The target is a bacterial secondary thiamine-phosphate synthase enzyme.

Target sequence: MQEFSLSTPAEGFIDITGKVNEALSASGIKNGICLVFVPHTTAGVTINENADPAVVTDMLAAFSLLVPDIAYRHQEGNSPAHIKASLVGSSVSLPVINGTMRLGTWQGIYFCEFDGPRRRRVCVSFVGG

Starting antibody Fv, with heavy (HC) and light (LC) chains each numbered sequentially: VH: QVQLQESGPGLVKPSETLSLTCTVSGFSIGDDEYHWVRQAPGKGLEWLGVITDLGFHSYNTPFTSRLTISVDTSKNQFSLKLSSVTAADTAVYYCAREDDKLDSHWGQGTLVTVSS VL: EIVLTQSPDFQSVTPKEKVTITCRASQSVNIFLHWYQQKPDQSPKLLIKHASTLLSGIPSRFSGSGSGTDFTLTINSLEAEDAATYYCQQGEDLPFTFGQGTKLEIK

Co-folded model of the target and the binder:
């Protein structure tokens, strides 16, 4: 299992595809499965378009509308971040074929921050074939 | 509450290994980031490296061949070893802890002199 | 590696004056620039994180601004206790780096 850290904004999606590729290269795995896991309750990970930044802008705006402003009981006051993290999910997995991740042309791996700015960790594991 | 304290020899001979330990009290080593920073007399701050509780580490470029940072969670300590020291490595050495929101705690610093 | 250049290197100042210290990064660090204060024979103390956020217990006369490559630390009405060396530090990308420091002395 490998790990890396990143600095995150107050809220945003950060393209971590490059960091995951570095982890894959260091692993020496040619064929198998890549697991990306975010060990945080207020951040997540997803695979989505990394070509047009407007896609992320639209998703963040839509998430703010989907998560209603109600009287939350959580003492930290960050329940919307917990909800958004649950909607996005804490892991993605994808095939590794011939030393590369099998991503579509427009796909990138995004770290999804909902309660920043922070230093965050990402775990990357590989299961070889 | 949270306290960090550097310990180790204050005098190291040239070509030998400088070895320091940072002991954390009032807090268990967890998913924070643990740093070493040094300051030569009359000079600025120089970041040396970072380690996490799982052993992820990164070192400043000039030190990649000489520096080892390690963590022992059972002793609530993290440590620094710098091999092949010269007079240029004479400095005050600080350990520091930063949480994910950058709230930080620094040790008092310990002067290490490299001299015959 | 991201190089941080502070200006000025040294400034002698009168109490109650406004002091401005700048930090310029060799490439964008977004908002991930932090300011430290170090008094003689003391450990560095974080004053401002993420360009403009004051840490708890830091006097409101301190403020920070900027993003990208150009950042400023301001002390609006200098007090005698503010005599110290000030460092910027970037946390955008490893290895982290410090500026060379700015020493403030009281006239």
């Amino acid at each position: 299992m490998q790990e890396f850290s990143l600095s995150t904004p107050a809220e945003g999606f950060i393209d971590i595809t490059g960091k995951v590729n570095e982890a894959l290269s260091a692993s020496g795995i040619k064929n198998g499965i890549c697991l990306v896991f975010v060990p945080h309750t207020t951040a997540g990970v997803t695979i989505n378009e990394n070509a047009d930044p407007a896609v992320v802008t639209d998703m963040l705006a839509a998430f703010s509308l989907l998560v209603p402003d109600i009287a939350y009981r959580h003492q930290e006051g960050n329940s919307p971040a917990h909800i958004k993290a649950s909607l996005v999910g804490s892991s993605v997995s994808l095939p590794v074929i011939n030393g590369t991740m099998r991503l579509g042309t427009w796909q990138g791996i995004y770290f999804c921050e909902f309660d920043g700015p922070r230093r965050r960790r990402v775990c990357v594991s590989f299961v070889g074939g | 509450q949270v306290q960090l304290q550097e310990s180790g020899p204050g005098l190291v001979k040239p070509s030998e290994t400088l070895s320091l330990t940072c002991t954390v009290s009032g807090f268990s080593i967890g998913d924070d980031e643990y740093h070493w920073v040094r300051q030569a007399p009359g000079k600025g701050l120089e970041w040396l490296g970072v380690i996490t509780d799982l052993g992820f580490h990164s070192y400043n470029t000039p030190f990649t061949s000489r520096l080892t940072i390690s963590v022992d969670t059972s002793k609530n300590q993290f440590s620094l070893k710098l091999s092949s020291v010269t007079a240029a490595d004479t400095a005050v050495y600080y350990c520091a802890r930063e949480d994910d929101k950058l709230d930080s705690h620094w040790g008092q610093g310990t002067l290490v002199t490299v001299s015959s | 590696e991201i190089v941080l250049t502070q200006s000025p290197d040294f400034q002698s100042v009168t109490p109650k004056e406004k002091v401005t210290i700048t930090c310029r990064a060799s490439q964008s660090v977004n908002i991930f620039l932090h300011w430290y204060q170090q008094k003689p024979d003391q450990s560095p103390k974080l004053l401002i994180k993420h360009a403009s956020t004051l840490l708890s217990g830091i006097p409101s006369r301190f403020s920070g601004s900027g993003s990208g490559t150009d950042f400023t630390l301001t002390i609006n009405s200098l007090e005698a206790e503010d005599a110290a060396t000030y460092y910027c530090q970037q946390g955008e990308d490893l290895p982290f780096t410090f500026g060379q420091g700015t020493k403030l002395e009281i006239k």

All structures and outcomes here are computed rather than measured, so real binding may differ.

Consider HC D31P/T52L/F56S. Does this step raise, lower, or preserve binding?

Result: It preserves predicted binding, and the start remains the working design. HC L52 trades threonine's hydrogen bond to target E3 for packing against E3 and F4. HC S56 does roughly the reverse, giving up target F4 and bonding to E3's backbone. HC P31 loses a backbone hydrogen bond to target R121. Gains and losses may cancel.

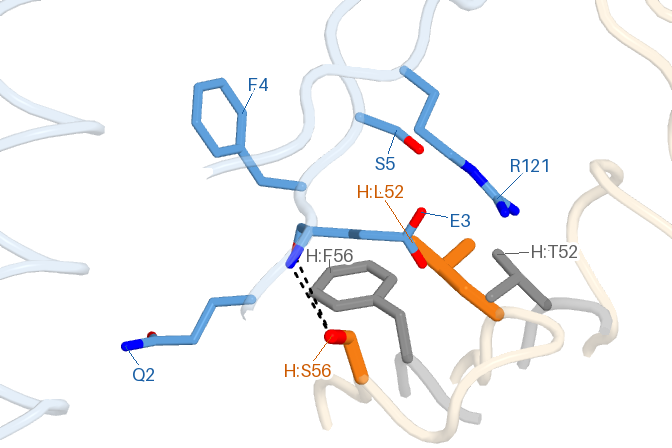
HC T52L/F56S beside target E3, F4 and R121, with old side chains gray, new ones orange and target residues blue. These views use one predicted model apiece and draw its polar contacts as dashes; only those that persist from model to model count as bonds in the text.

What is the verdict on HC L54W/LC F32N/LC G91S: tighter, looser, or the same binding?

Result: About the same, as modelled, so nothing is kept. The larger HC W54 reaches target E3, F4 and R121, but HC T52 loses its contacts there. LC S91 adds a backbone hydrogen bond to target R119, while LC N32 gives up the ring's packing against target S7 and T8.

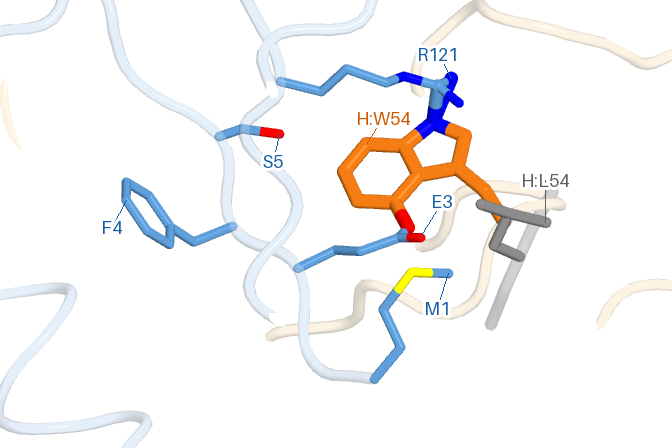
HC L54W near target E3, F4 and R121.

How does HC D31Y/F56L/L102Y alter the interaction?

Result: The predicted interaction is greatly diminished. HC D31 had bonded through backbone to target R121, and HC F56 had rested against target E3 and F4. The variant cannot be placed reliably, so its contacts offer no explanation.

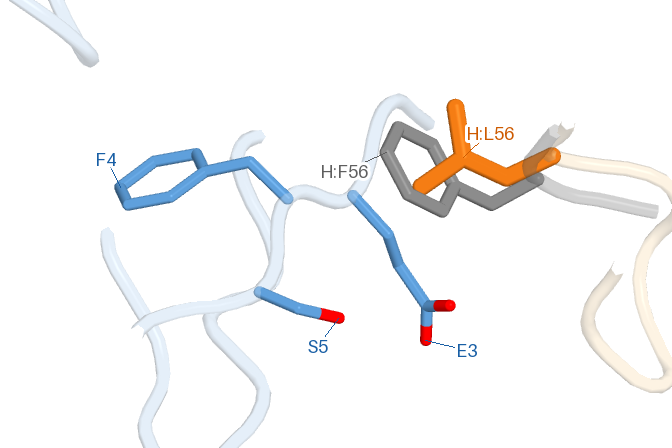
HC F56L with target E3, F4 and S5.

Would HC G30S/T52N/L102G hurt how this binder sticks?

Result: Yes, it is predicted to hurt. HC N52 retains threonine's contacts, but HC S30 and G102 lose faint touches with target R121 and R119, respectively. HC D31's backbone bond to target R121 also goes. Removing one glycine and adding another may change how the loops sit.

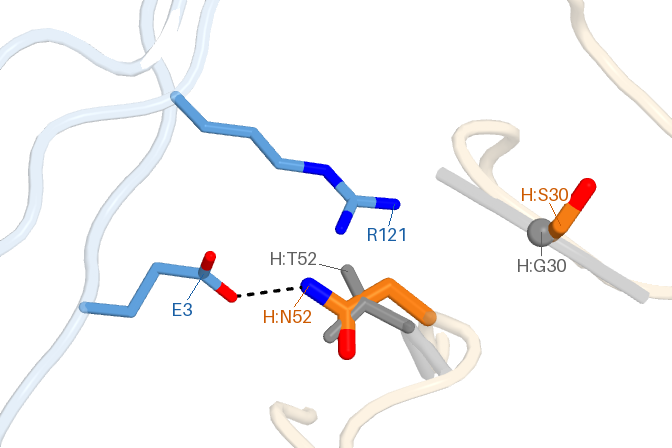
HC G30S/T52N with target E3 and R121.

Is HC L54T/HC K101R/LC L94E better, worse, or the same as the working design?

Result: Far worse in the prediction. HC R101 gains a salt bridge to target E76, though it stays near the like-charged R118, and LC E94 pairs with target R119. However, HC T54 makes no steady contact, HC D31 and D32 lose their backbone bonds to target R121, and HC E33 loses its bond to target S5. The new charge pairs apparently cannot compensate.

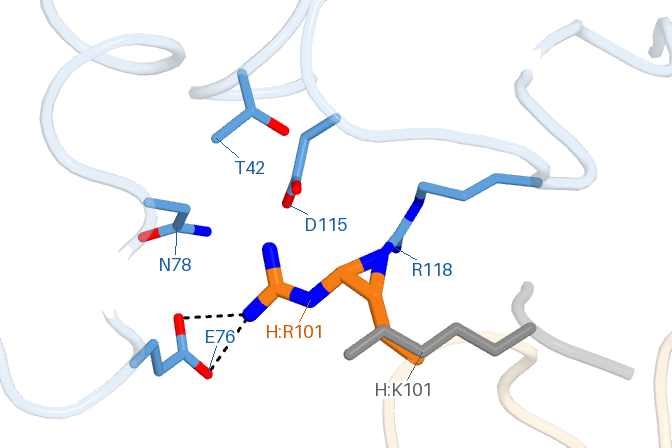
HC K101R near target E76 and R118.

Take HC G30R/E33A/L102W. Does binding rise, fall, or hold?

Result: Computed binding falls sharply. Alanine removes the HC E33 carboxylate that hydrogen-bonds to target S5 and pairs with R119, a plausible cause, though not an isolated one. HC R30 finds no lasting partner, and HC W102 only grazes target R119.

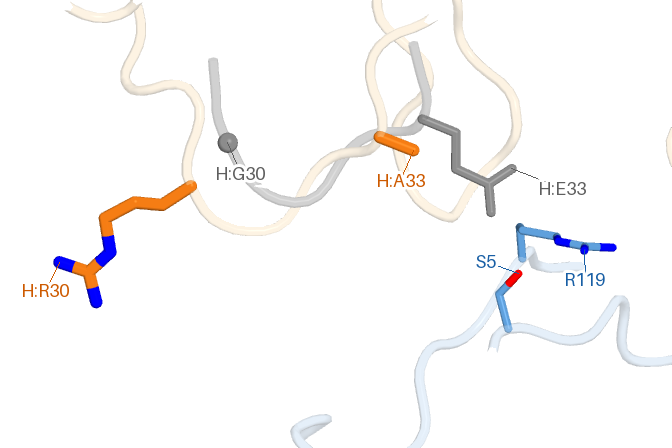
HC G30R/E33A with target S5 and R119.

Tighter, looser, or the same with HC D53Y/LC G91E/LC F96D?

Result: Much looser, by prediction, with no dependable arrangement of the complex. Tyrosine cannot supply HC D53's salt bridge to target R121. Glutamate may also crowd the spot where LC G91's backbone meets target S7.

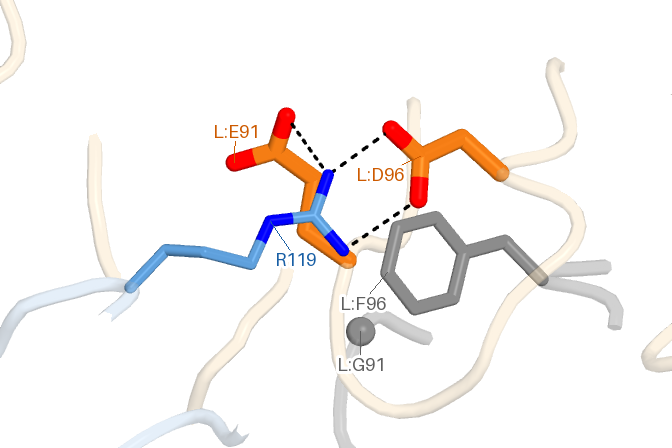
LC G91E/F96D beside target R119.

What does HC D100Y/HC K101R/LC F32P do to the interaction?

Result: The modelled interaction is severely weakened, and the new contacts are uncertain. The replacements remove both the HC D100 charge that pairs with target R118 and the LC F32 ring that lies against target S7 and T8. Either loss could matter.

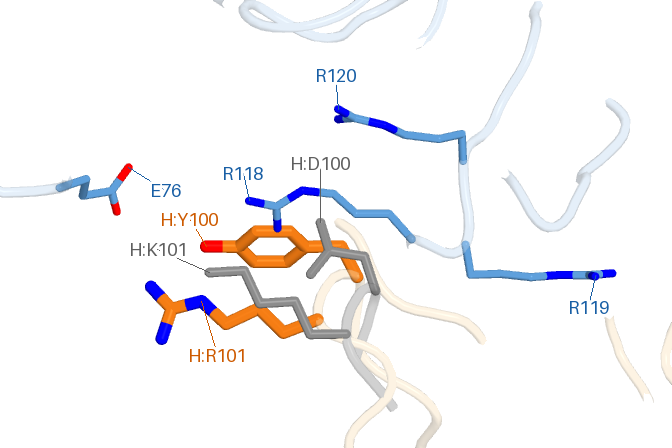
HC D100Y/K101R among target E76, R118 and R119.

Would HC D100Y/HC K101S/LC G91H harm binding?

Result: Yes, a large loss is expected, and no trustworthy complex emerges. HC S101 removes a positive charge near target R118, which sounds helpful, but HC Y100 removes that arginine's acidic partner. LC H91 also adds bulk where glycine approached target S7.

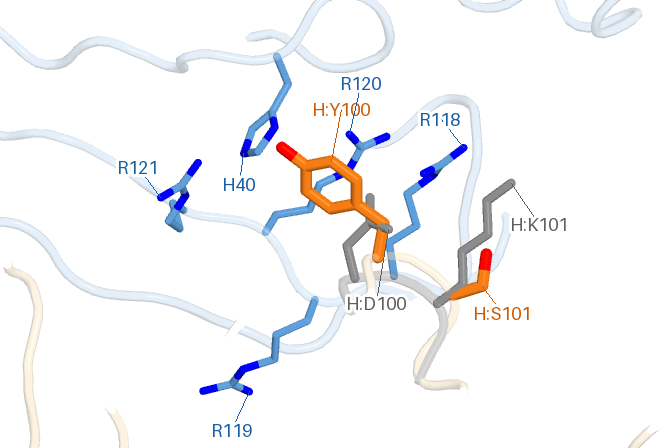
HC D100Y/K101S near target R118, R119 and R120.

Does HC D32T/LC F32I/LC G91S fare better, worse, or the same?

Result: Far worse, as computed, with the binder's placement unresolved. The original residues contacted target R121, S7 and T8. LC G91S appeared earlier in a neutral step, so suspicion leans toward the branched side chains at HC 32 and LC 32, without settling the matter.

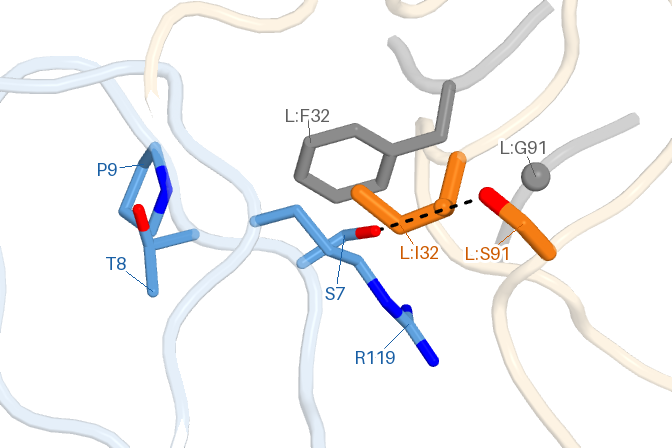
LC F32I/G91S with target S7, T8 and R119.

Consider HC T52L/F56S/E98L. Does it raise, lower, or preserve binding?

Result: It raises predicted binding, and this becomes the working design. As in the first step, HC L52 lies against target E3, F4 and R121, while HC S56 bonds to E3's backbone. HC L98, like the glutamate before it, has no steady target contact, yet HC L102 now settles against target R119 and LC F32 extends to target P9. Leucine may help seat the loops, although the first step also included HC D31P, so the comparison does not isolate HC E98L.

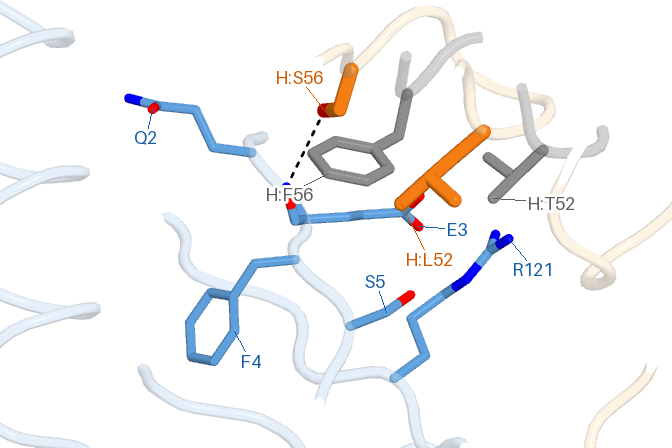
HC T52L/F56S alongside target E3, F4 and R121.

What is the verdict on HC D31P/HC L102F/LC L94E: tighter, looser, or the same?

Result: Tighter, as modelled, and all three replacements carry forward. HC F102 keeps leucine's contact with target R119, and HC L98 now joins it. An aromatic face can suit arginine's flat, charged end. HC P31 gives up a backbone bond to target R121, LC E94 only brushes target K19 and R119, and HC K101's charge no longer sits close to target R118's. Better packing and less repulsion may explain the gain.

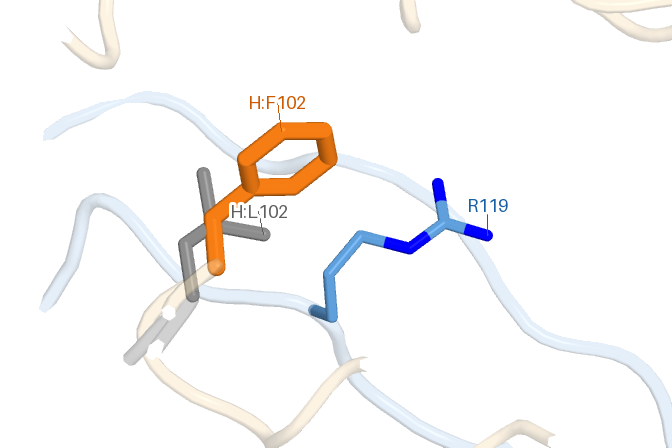
HC L102F beside target R119.

How does HC F102W/LC I31V/LC F32P change the interaction?

Result: The predicted interaction is diminished. LC P32 keeps target S7 but loses T8 and P9, although LC V31 picks up P9. HC W102 still meets target R119, while HC L98 no longer does. Packing may be poorer at both sites.

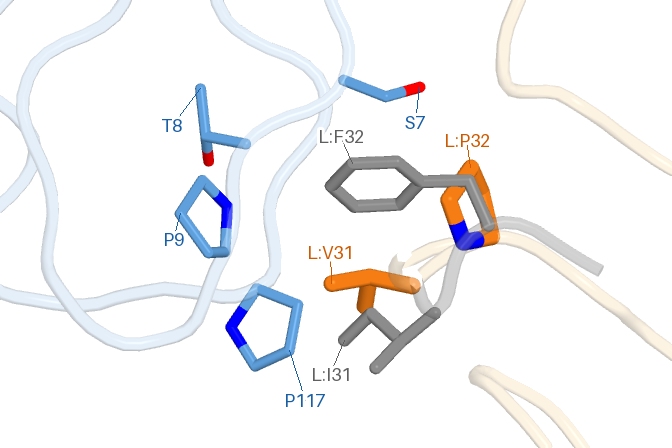
LC I31V/F32P near target S7, T8, P9 and P117.

Would HC L52P/HC D100N/LC H50F hurt the binder's grip?

Result: Yes, it is predicted to hurt badly, leaving no reliable geometry to inspect. Neutral HC N100 cannot reproduce aspartate's salt bridge to target R118. Proline may distort the loop where HC L52 met target E3, F4 and R121, and LC F50 changes the ring that touched target P117.

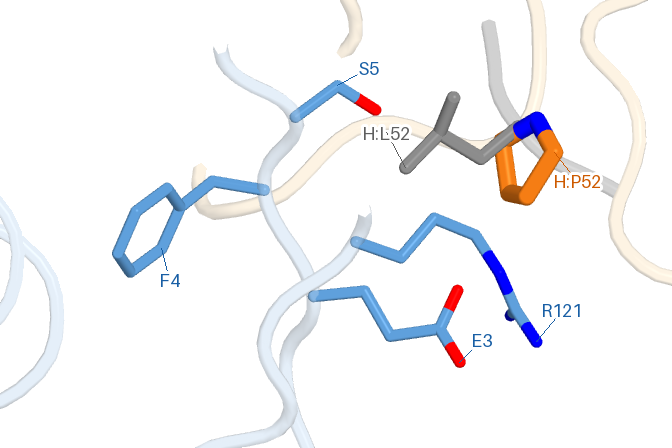
HC L52P with target E3, F4 and R121.

Is HC E33D/LC F32E/LC G91Y better, worse, or the same as the working design?

Result: Far worse by prediction, with no convincing fit. HC D33 keeps its charge but may be too short to reach target S5 and R119. LC E32 puts a charge where a ring covered target S7, T8 and P9, and LC Y91 may crowd S7.

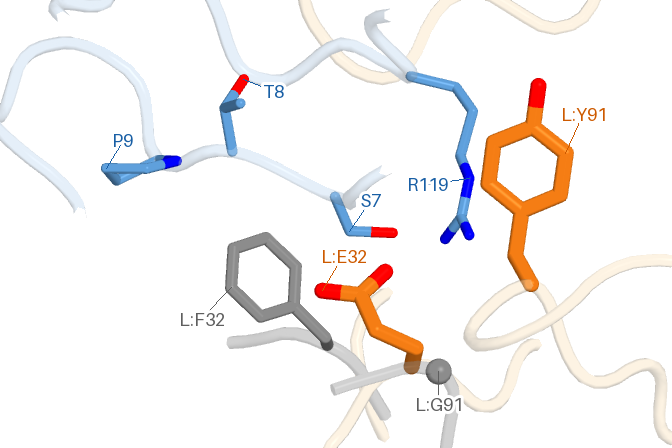
LC F32E/G91Y with target S7, T8, P9 and R119.

The best design overall carries HC D31P/T52L/F56S/E98L/L102F and LC L94E. It is predicted to bind far better than the start, with a confidently modelled interface.

Final sequence: VH: QVQLQESGPGLVKPSETLSLTCTVSGFSIGPDEYHWVRQAPGKGLEWLGVILDLGSHSYNTPFTSRLTISVDTSKNQFSLKLSSVTAADTAVYYCARLDDKFDSHWGQGTLVTVSS VL: EIVLTQSPDFQSVTPKEKVTITCRASQSVNIFLHWYQQKPDQSPKLLIKHASTLLSGIPSRFSGSGSGTDFTLTINSLEAEDAATYYCQQGEDEPFTFGQGTKLEIK

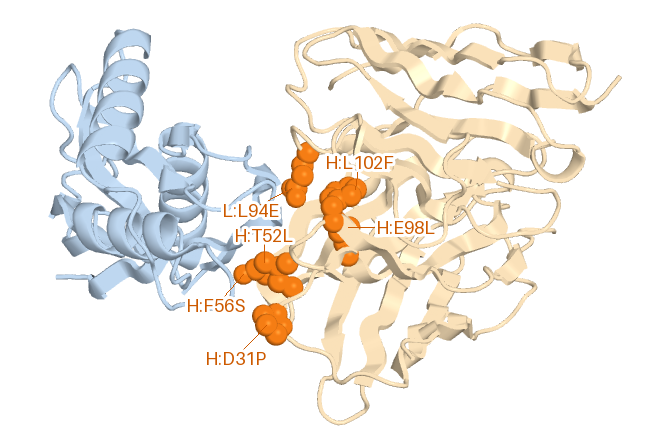
The final complex, with the target pale blue, the binder pale orange and side chains that differ from the start as orange spheres.

For this target, the predictions favor acidic partners for its strand arginines: HC D100 for target R118, HC E33 for R119 and HC D53 for R121. Backbone hydrogen bonds support them, linking HC D32 to target R121, HC D100 to R119 and LC G91 to S7.

Around those pairs, they favor nonpolar packing. HC L98, HC F102 and LC F96 gather at target R119, while HC L52 covers target E3 and F4, with the small, polar HC S56 bonding to E3. The aromatic LC F32 spans target S7 to P9, and LC I31 and H50 meet target P117.

Because replacements come in groups, individual blame is uncertain. Still, the predictions argue against removing or shortening the paired acids, giving up the LC F32 ring, putting bulk at LC 91, or gaining salt bridges at the expense of existing hydrogen bonds.